The target is the (S)-ureidoglycine aminohydrolase cupin domain-containing protein of Candidatus Methylacidithermus pantelleriae.

Target sequence: MYLRPREREKALKREVHLGFFFPPKEKSRYGIPMSKGVAMKIQVQSHPPKEKLEALQVDQWPIWTKEPSRFPWHYDSSETCYILEGEALVTPLGANESVRIREGDLVHFPAGLSCHWEVVRPIRKRYRLGASPAQEP

Starting nanobody, numbered sequentially along the chain: QVQLVESGGGLVQAGGSLRLSCAASGSISSFYIMGWYRQAPGKQRELVAAIDRSGGINYADSVKGRFTLSRDNAKNTVYLQMNSLKPEDTAVYYCNVASRRQYWGQGTQVTVSS

This is the structural model for those sequences.
Amino acid sequence: MYLRPREREKALKREVHLGFFFPPKEKSRYGIPMSKGVAMKIQVQSHPPKEKLEALQVDQWPIWTKEPSRFPWHYDSSETCYILEGEALVTPLGANESVRIREGDLVHFPAGLSCHWEVVRPIRKRYRLGASPAQEP
Amino acid sequence: QVQLVESGGGLVQAGGSLRLSCAASGSISSFYIMGWYRQAPGKQRELVAAIDRSGGINYADSVKGRFTLSRDNAKNTVYLQMNSLKPEDTAVYYCNVASRRQYWGQGTQVTVSS
């Protein structure tokens, strides 16, 4: 079951930026944006401080649940989520490595990411959709 | 609305080959990822191969070296060449297209006899 339109719209209205790791864009001397490769990484912070979750207002984010299953997903906008229950393996297309996410993880999926999800144990997560990190303060 | 038309399944002897194709039509925003999943009786649906619009590809470990996925963006069509087929490849194969939503074909049966 995918995100319902109303839940995604509500998440977008709560545009709170994590500020994880993207300084202002740099350009390589060959004209290729330096942040492009970094922007495609899934970022995981295990057991973030309670103060961070409170500042992000995670308890107001909509909930998404998923039973064990396997499916692809493309992030046309970024997503930040906090895993309340369960476990999944997320593998970017073209990558050899999976990223494990589980209960207590704060996770950021960058805009433009295509991936394969494997839900290993039933997932319950709070999520928020956002704009590209390059467009945020 | 997205429509998926799968073809190319059937019965084949072990060691044989099949080529699956899937043509997608409808909302173009749904075609970022295209690929194939399969489901054998009593098992969960599993990834076979998926490719995104930029050419990033993943294969299931069980099919690497035997199956090849390719994509024609102009025709919104994805192809799965399946070589060296084994009885354990027997399953219903589902075409999939995805972006913010996933759309699944009705499935095509592939049966590999020993």

All structures and outcomes here come from computation, and none has been measured in an experiment.

What happens when the binder's isoleucine 33, in CDR1, is mutated to leucine? Predicted binding is far weaker. Ile33 rests against the target's Pro72, Trp73, His74, Leu93 and Ser114, whereas the leucine variant cannot be placed on the target with confidence. The two side chains are equal in size but branch at different carbons, so shape probably matters here. The starting design remains the running best.

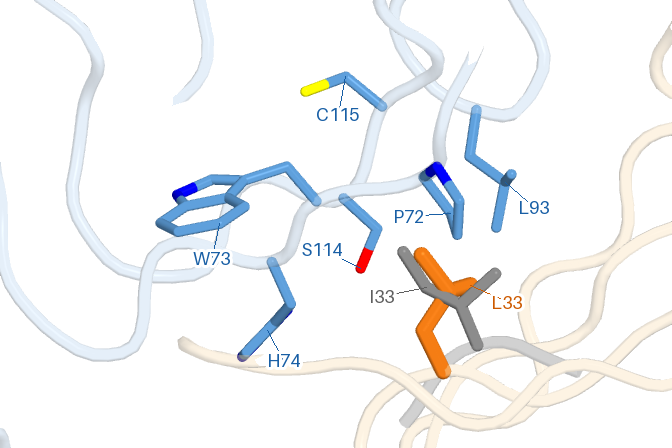
Isoleucine 33 to leucine near the target's Pro72, Trp73, His74, Leu93 and Ser114, with the old side chain in gray, the new in orange and target residues in blue. These views use one predicted model apiece and draw its polar contacts as dashes; the discussion ignores those that don't recur across predictions.

How does serine 99 to glycine, in CDR3, compare? Computed binding goes down. Ser99 makes a backbone-to-backbone hydrogen bond with the target's His74, while Gly99 only grazes that residue, and the binder shifts. Glycine has the same bonding groups in its backbone, but its flexibility may make them harder to hold in position.

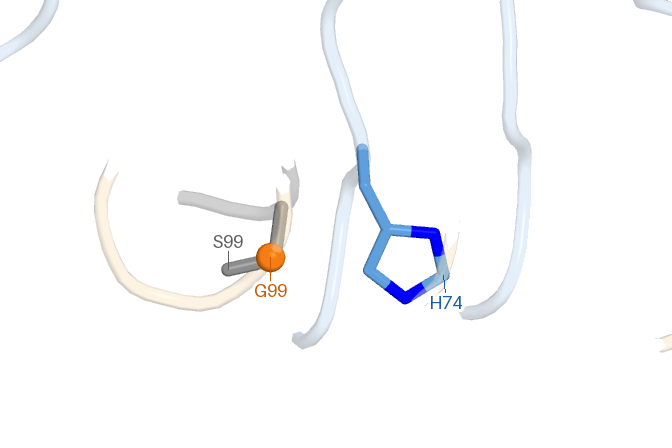
Serine 99 to glycine, beside the target's His74.

What does alanine 98 to phenylalanine do in the same loop? It comes out far behind in the prediction. The methyl group of Ala98 lies against the target's Pro72, and with phenylalanine no dependable complex emerges. The likely reason is too little room for an aromatic ring.

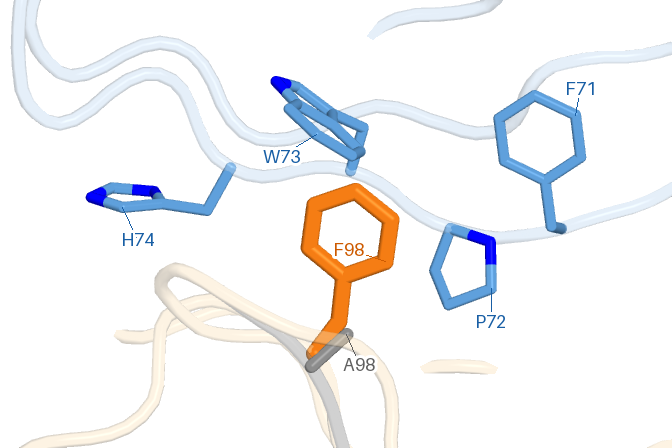
Alanine 98 to phenylalanine, overlaid on the earlier pose near the target's Phe71, Pro72, Trp73 and His74.

Suppose one step combines isoleucine 33 to leucine, isoleucine 57 to threonine in CDR2, and glutamine 102 to proline in CDR3: what follows? Predicted binding is stronger, and this becomes the running best. Leu33 keeps the target's Pro72, Leu93 and Ser114 but gives up Trp73 and His74. Thr57 lacks the backbone hydrogen bond that Ile57 made to the target's Gly94. Gln102 lay against the target's Phe71 and Pro72 and bonded to the Pro72 backbone, whereas Pro102 sets its ring against Pro72 and Trp73.

Elsewhere, the binder's Tyr37 and Arg100 gain hydrogen bonds to the backbones of the target's Phe71 and His74 respectively, and its Arg101 meets Trp73. The binder's Asp52 loses the target's Ser114, and its Asn58 loses bonds to the Pro92 and Gly94 backbone. This step cannot apportion the credit, but it shows that a mutation's effect can depend on its companions.

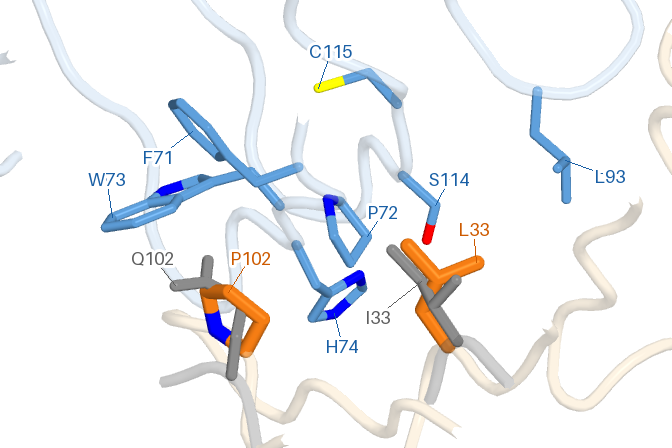
Isoleucine 33 to leucine and glutamine 102 to proline, with the target's Phe71 to His74, Leu93 and Ser114.

What if we then change proline 102 back to glutamine? Computed binding drops sharply. Where Pro102 sat against the target's Pro72 and Trp73, the glutamine variant has no reliable placement. Proline therefore matters in this background, perhaps because it stiffens CDR3 while offering a nonpolar ring to the target's rings. Pro102 stays.

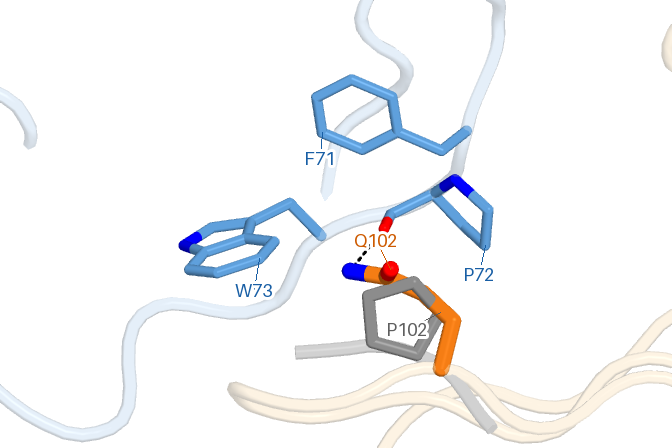
Proline 102 to glutamine, near the target's Phe71, Pro72 and Trp73.

Where do we land with glycine 56 to threonine in CDR2, serine 99 to valine and arginine 100 to glutamine in CDR3? The trio comes out behind in the prediction. Thr56 meets the target's Leu93 more fully than glycine did, and the binder's Asn58 recovers its hydrogen bonds. Val99, like the serine it replaces, makes only glancing contact. Gln100 keeps the target's Trp73 and the His74 backbone bond, but loses Leu129 and trades salt bridges with Asp76 and Glu79 for a hydrogen bond to Asp76. The missing charge is a plausible cause, though it is not isolated here.

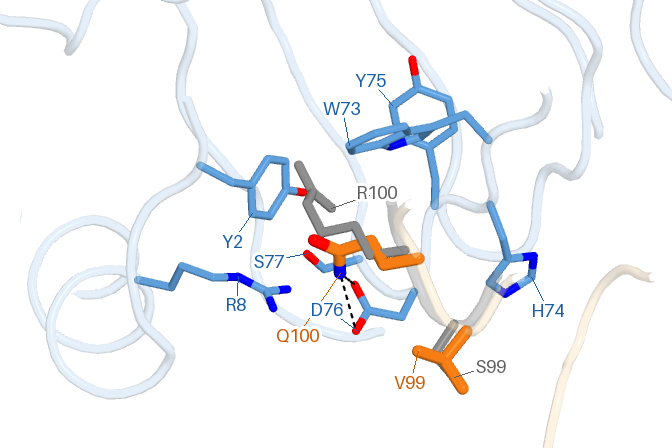
Arginine 100 to glutamine and serine 99 to valine, beside the target's Trp73 to Ser77.

What about tyrosine 32 to phenylalanine and leucine 33 to asparagine in CDR1, together with alanine 98 to valine? Predicted binding is much weaker. In the running best, Tyr32 leans on the target's His74, Ala98 brushes it, and Leu33 covers Pro72, Leu93 and Ser114. The variant's position is too uncertain for new contacts to be read. A polar amide on a largely nonpolar patch could be responsible, as could crowding at 98 or the lost hydroxyl at 32.

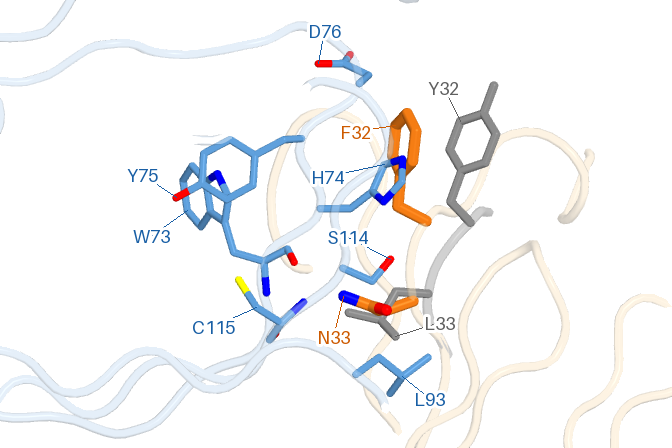
Leucine 33 to asparagine and tyrosine 32 to phenylalanine, overlaid on the earlier pose near the target's Trp73, His74, Leu93 and Ser114.

How does glycine 56 to isoleucine fare on its own? Computed binding goes up, making this the running best. Gly56 hardly reached the target's Leu93, but Ile56 settles against it, and the binder's Asn58 again bonds to the backbone of the target's Pro92 and Gly94. Burying one nonpolar side chain against another probably helps steady this edge of the interface.

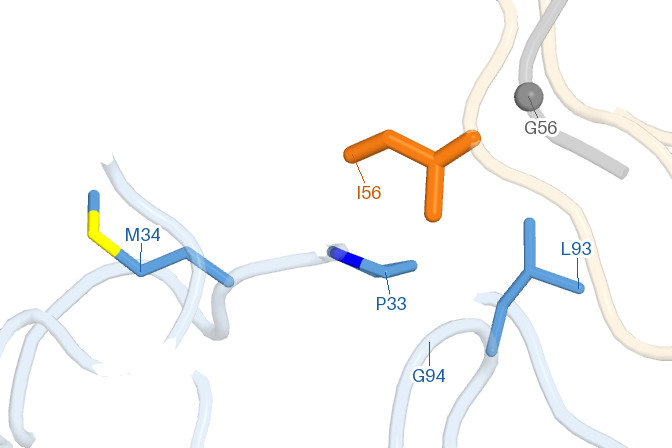
Glycine 56 to isoleucine, with the target's Pro33, Met34, Leu93 and Gly94.

And alanine 98 to leucine? The variant falls far behind in the prediction. Ala98 only skims the target's His74, yet leucine leaves the model without a trustworthy complex. Every larger residue tried here has gone the same way, valine admittedly in company, which suggests that light contact need not mean spare room.

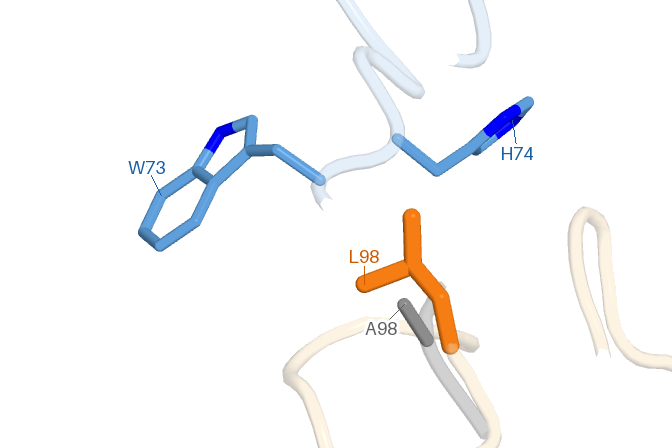
Alanine 98 to leucine, overlaid on the earlier pose beside the target's Trp73 and His74.

What is the effect of alanine 50 to isoleucine, in CDR2? Predicted binding is weaker. Ile50 presses on the target's Leu93, which alanine scarcely reached, but the binder shifts. Its Gln44 gains a hydrogen bond to the target's Arg70, while its Tyr37 and Asn58 lose theirs to the Phe71 and Pro92 backbones. The added bulk seems to buy local contact at the expense of the wider fit.

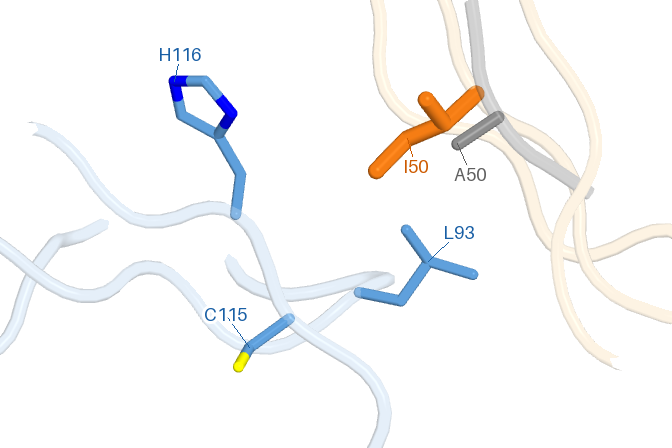
Alanine 50 to isoleucine, near the target's Leu93, Cys115 and His116.

What comes of serine 54 to arginine, also in CDR2? Computed binding is essentially unchanged. Neither residue holds a lasting contact with the target, so the new charge apparently finds no partner. The binder's Arg100 loses a hydrogen bond to the target's Ser77 backbone at no evident cost. Ser54 stays.

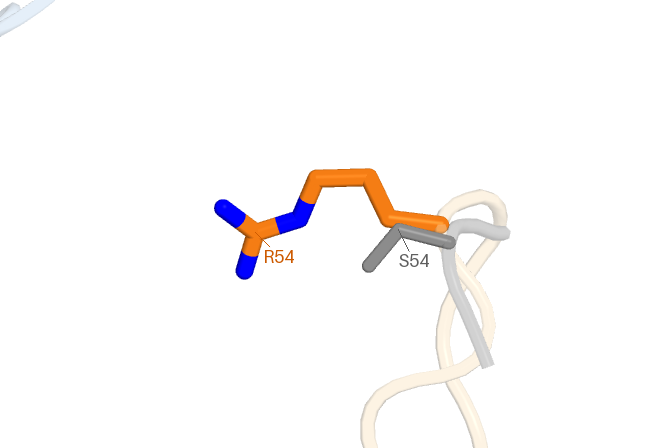
Serine 54 to arginine, with no target residue near enough to draw.

How about arginine 101 to glutamine, in CDR3? The two come out level in the prediction. Both side chains lie along the target's Trp73, suggesting that this contact does not need a positive charge. The running best keeps Arg101.

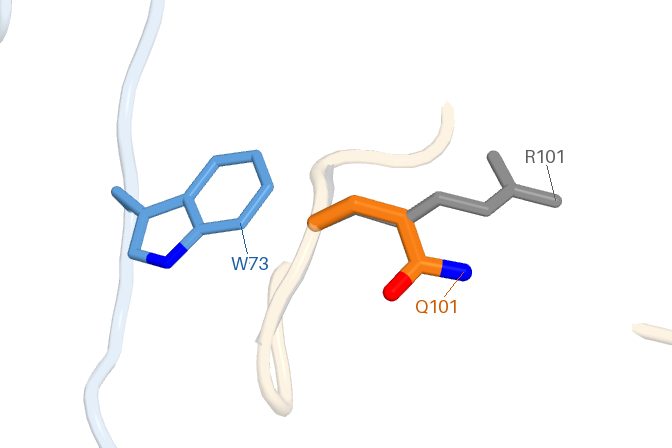
Arginine 101 to glutamine, beside the target's Trp73.

What changes with isoleucine 56 to valine? Predicted binding stays about the same. Valine is one carbon smaller but still rests against the target's Leu93, so either branched nonpolar residue appears to serve. Ile56 is retained.

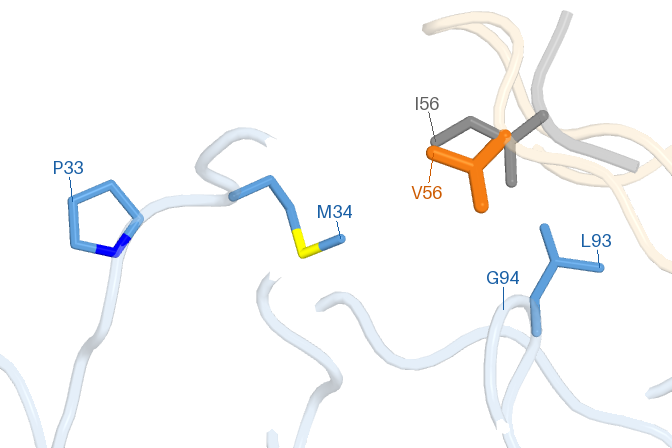
Isoleucine 56 to valine, with the target's Pro33, Met34, Leu93 and Gly94.

What does the model make of isoleucine 51 to tryptophan, in CDR2? Computed binding goes down a long way. Ile51 only brushes the target's Leu93, and Trp51 adds just a faint touch of Phe22. The binder shifts, bringing its Ala24 and Phe31 against the target's Phe20 and its Leu33 against Trp73. Meanwhile its Leu47 leaves the target's His116, and its Tyr37 and Asn58 lose their bonds to Phe71 and Pro92. This position usually faces into a nanobody's core, so the large ring may distort the binding surface from behind.

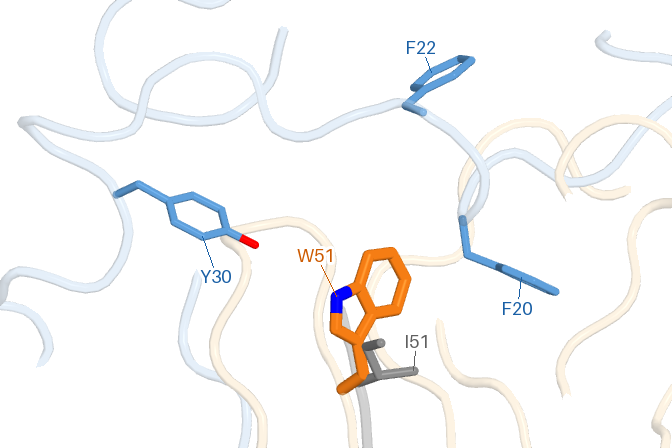
Isoleucine 51 to tryptophan, with the old binder overlaid on the new pose near the target's Phe20, Phe22 and Tyr30.

Where does arginine 100 to tyrosine leave us? It comes out behind in the prediction. Tyr100 preserves the contacts with the target's Trp73 and Leu129 and the backbone bond to His74, and adds a hydrogen bond from its own backbone to Trp73. Gone are the salt bridges to Asp76 and Glu79 and the bond to Ser77. Together with the earlier glutamine variant, this points to positive charge as what this acidic patch favors.

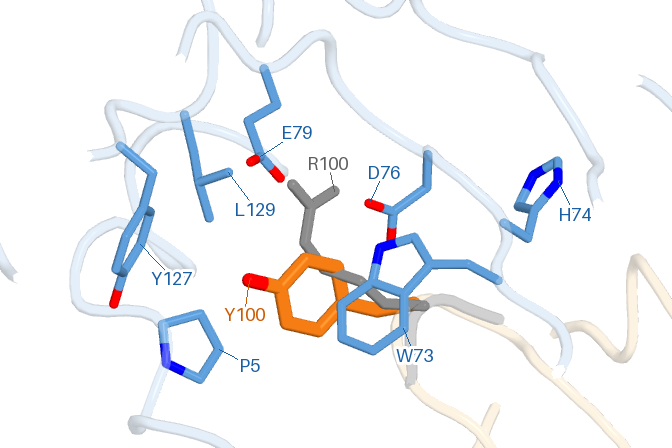
Arginine 100 to tyrosine, among the target's Trp73, His74, Asp76, Glu79 and Leu129.

What if arginine 100 to tyrosine is joined by tyrosine 32 to leucine and leucine 33 to phenylalanine? Predicted binding is far weaker, and the binder docks differently. Position 32 moves from the target's His74 to His116. Phe33 keeps Pro72 but exchanges Leu93 and Ser114 for Arg70, Phe71 and His116. Tyr100 leaves the acidic patch for a backbone bond with the target's Gly94. Since Tyr100 alone preserved the arrangement, the CDR1 mutations probably contribute to the move, though their roles cannot be separated.

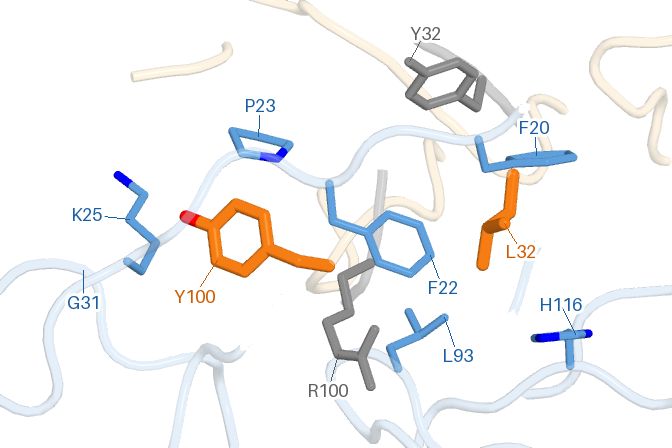
Arginine 100 to tyrosine and tyrosine 32 to leucine, with the old binder overlaid on the new pose near the target's Phe20, Phe22, Leu93 and His116.

How does asparagine 96 to serine, at the base of CDR3, turn out? Computed binding goes up, and the mutation joins the running best. Asn96 lay against the target's Pro72, which the shorter serine only grazes, while the binder's Pro102 now also reaches the target's Phe71. Removing bulk may let the loop settle closer, although the contacts do not establish this.

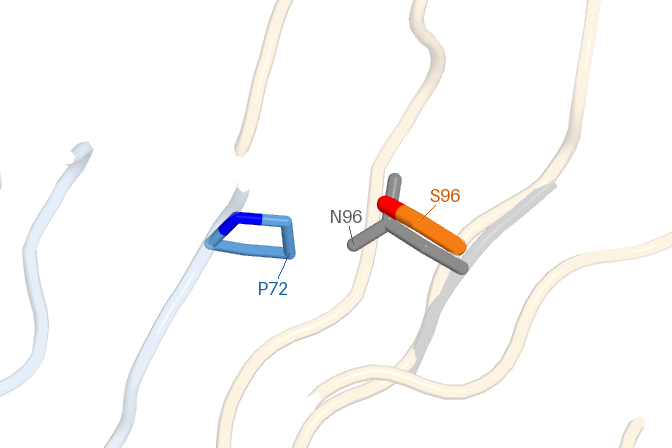
Asparagine 96 to serine, beside the target's Pro72.

That design is the best overall. It carries Leu33, Ile56, Thr57, Ser96 and Pro102, its interface is modelled with confidence, and its predicted binding is far stronger than at the start.

Final sequence: QVQLVESGGGLVQAGGSLRLSCAASGSISSFYLMGWYRQAPGKQRELVAAIDRSGITNYADSVKGRFTLSRDNAKNTVYLQMNSLKPEDTAVYYCSVASRRPYWGQGTQVTVSS

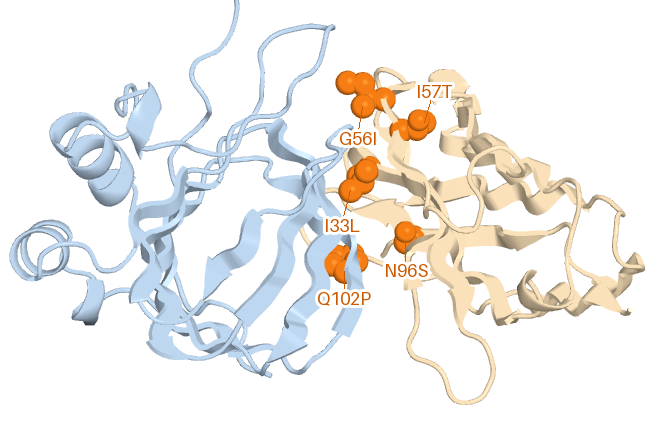
The final complex, with the target in pale blue, the binder in pale orange and the side chains that differ from the start as orange spheres.

So what does this target want from a binder? The predictions favor close cover of its strand from Arg70 to His74, supplied by the binder's Tyr32, Tyr37, Pro102 and Trp104, with Tyr37 and Leu47 also meeting the target's His116. They favor arginine at binder position 100, opposite the target's Asp76 and Glu79. Around the target's Leu93, they favor isoleucine or valine at 56 and an aliphatic residue at 33, where leucine has succeeded only alongside Thr57 and Pro102. The binder's Asn58 secures the neighboring target backbone.

Small residues are preferred in the binder, with alanine at 50 and 98 and serine at 96, while 54 and 101 tolerate the substitutions tried. The predictions argue against extra bulk at 50, 51 or 98, glycine at 99, an uncharged residue at 100, and giving up Pro102 in this background.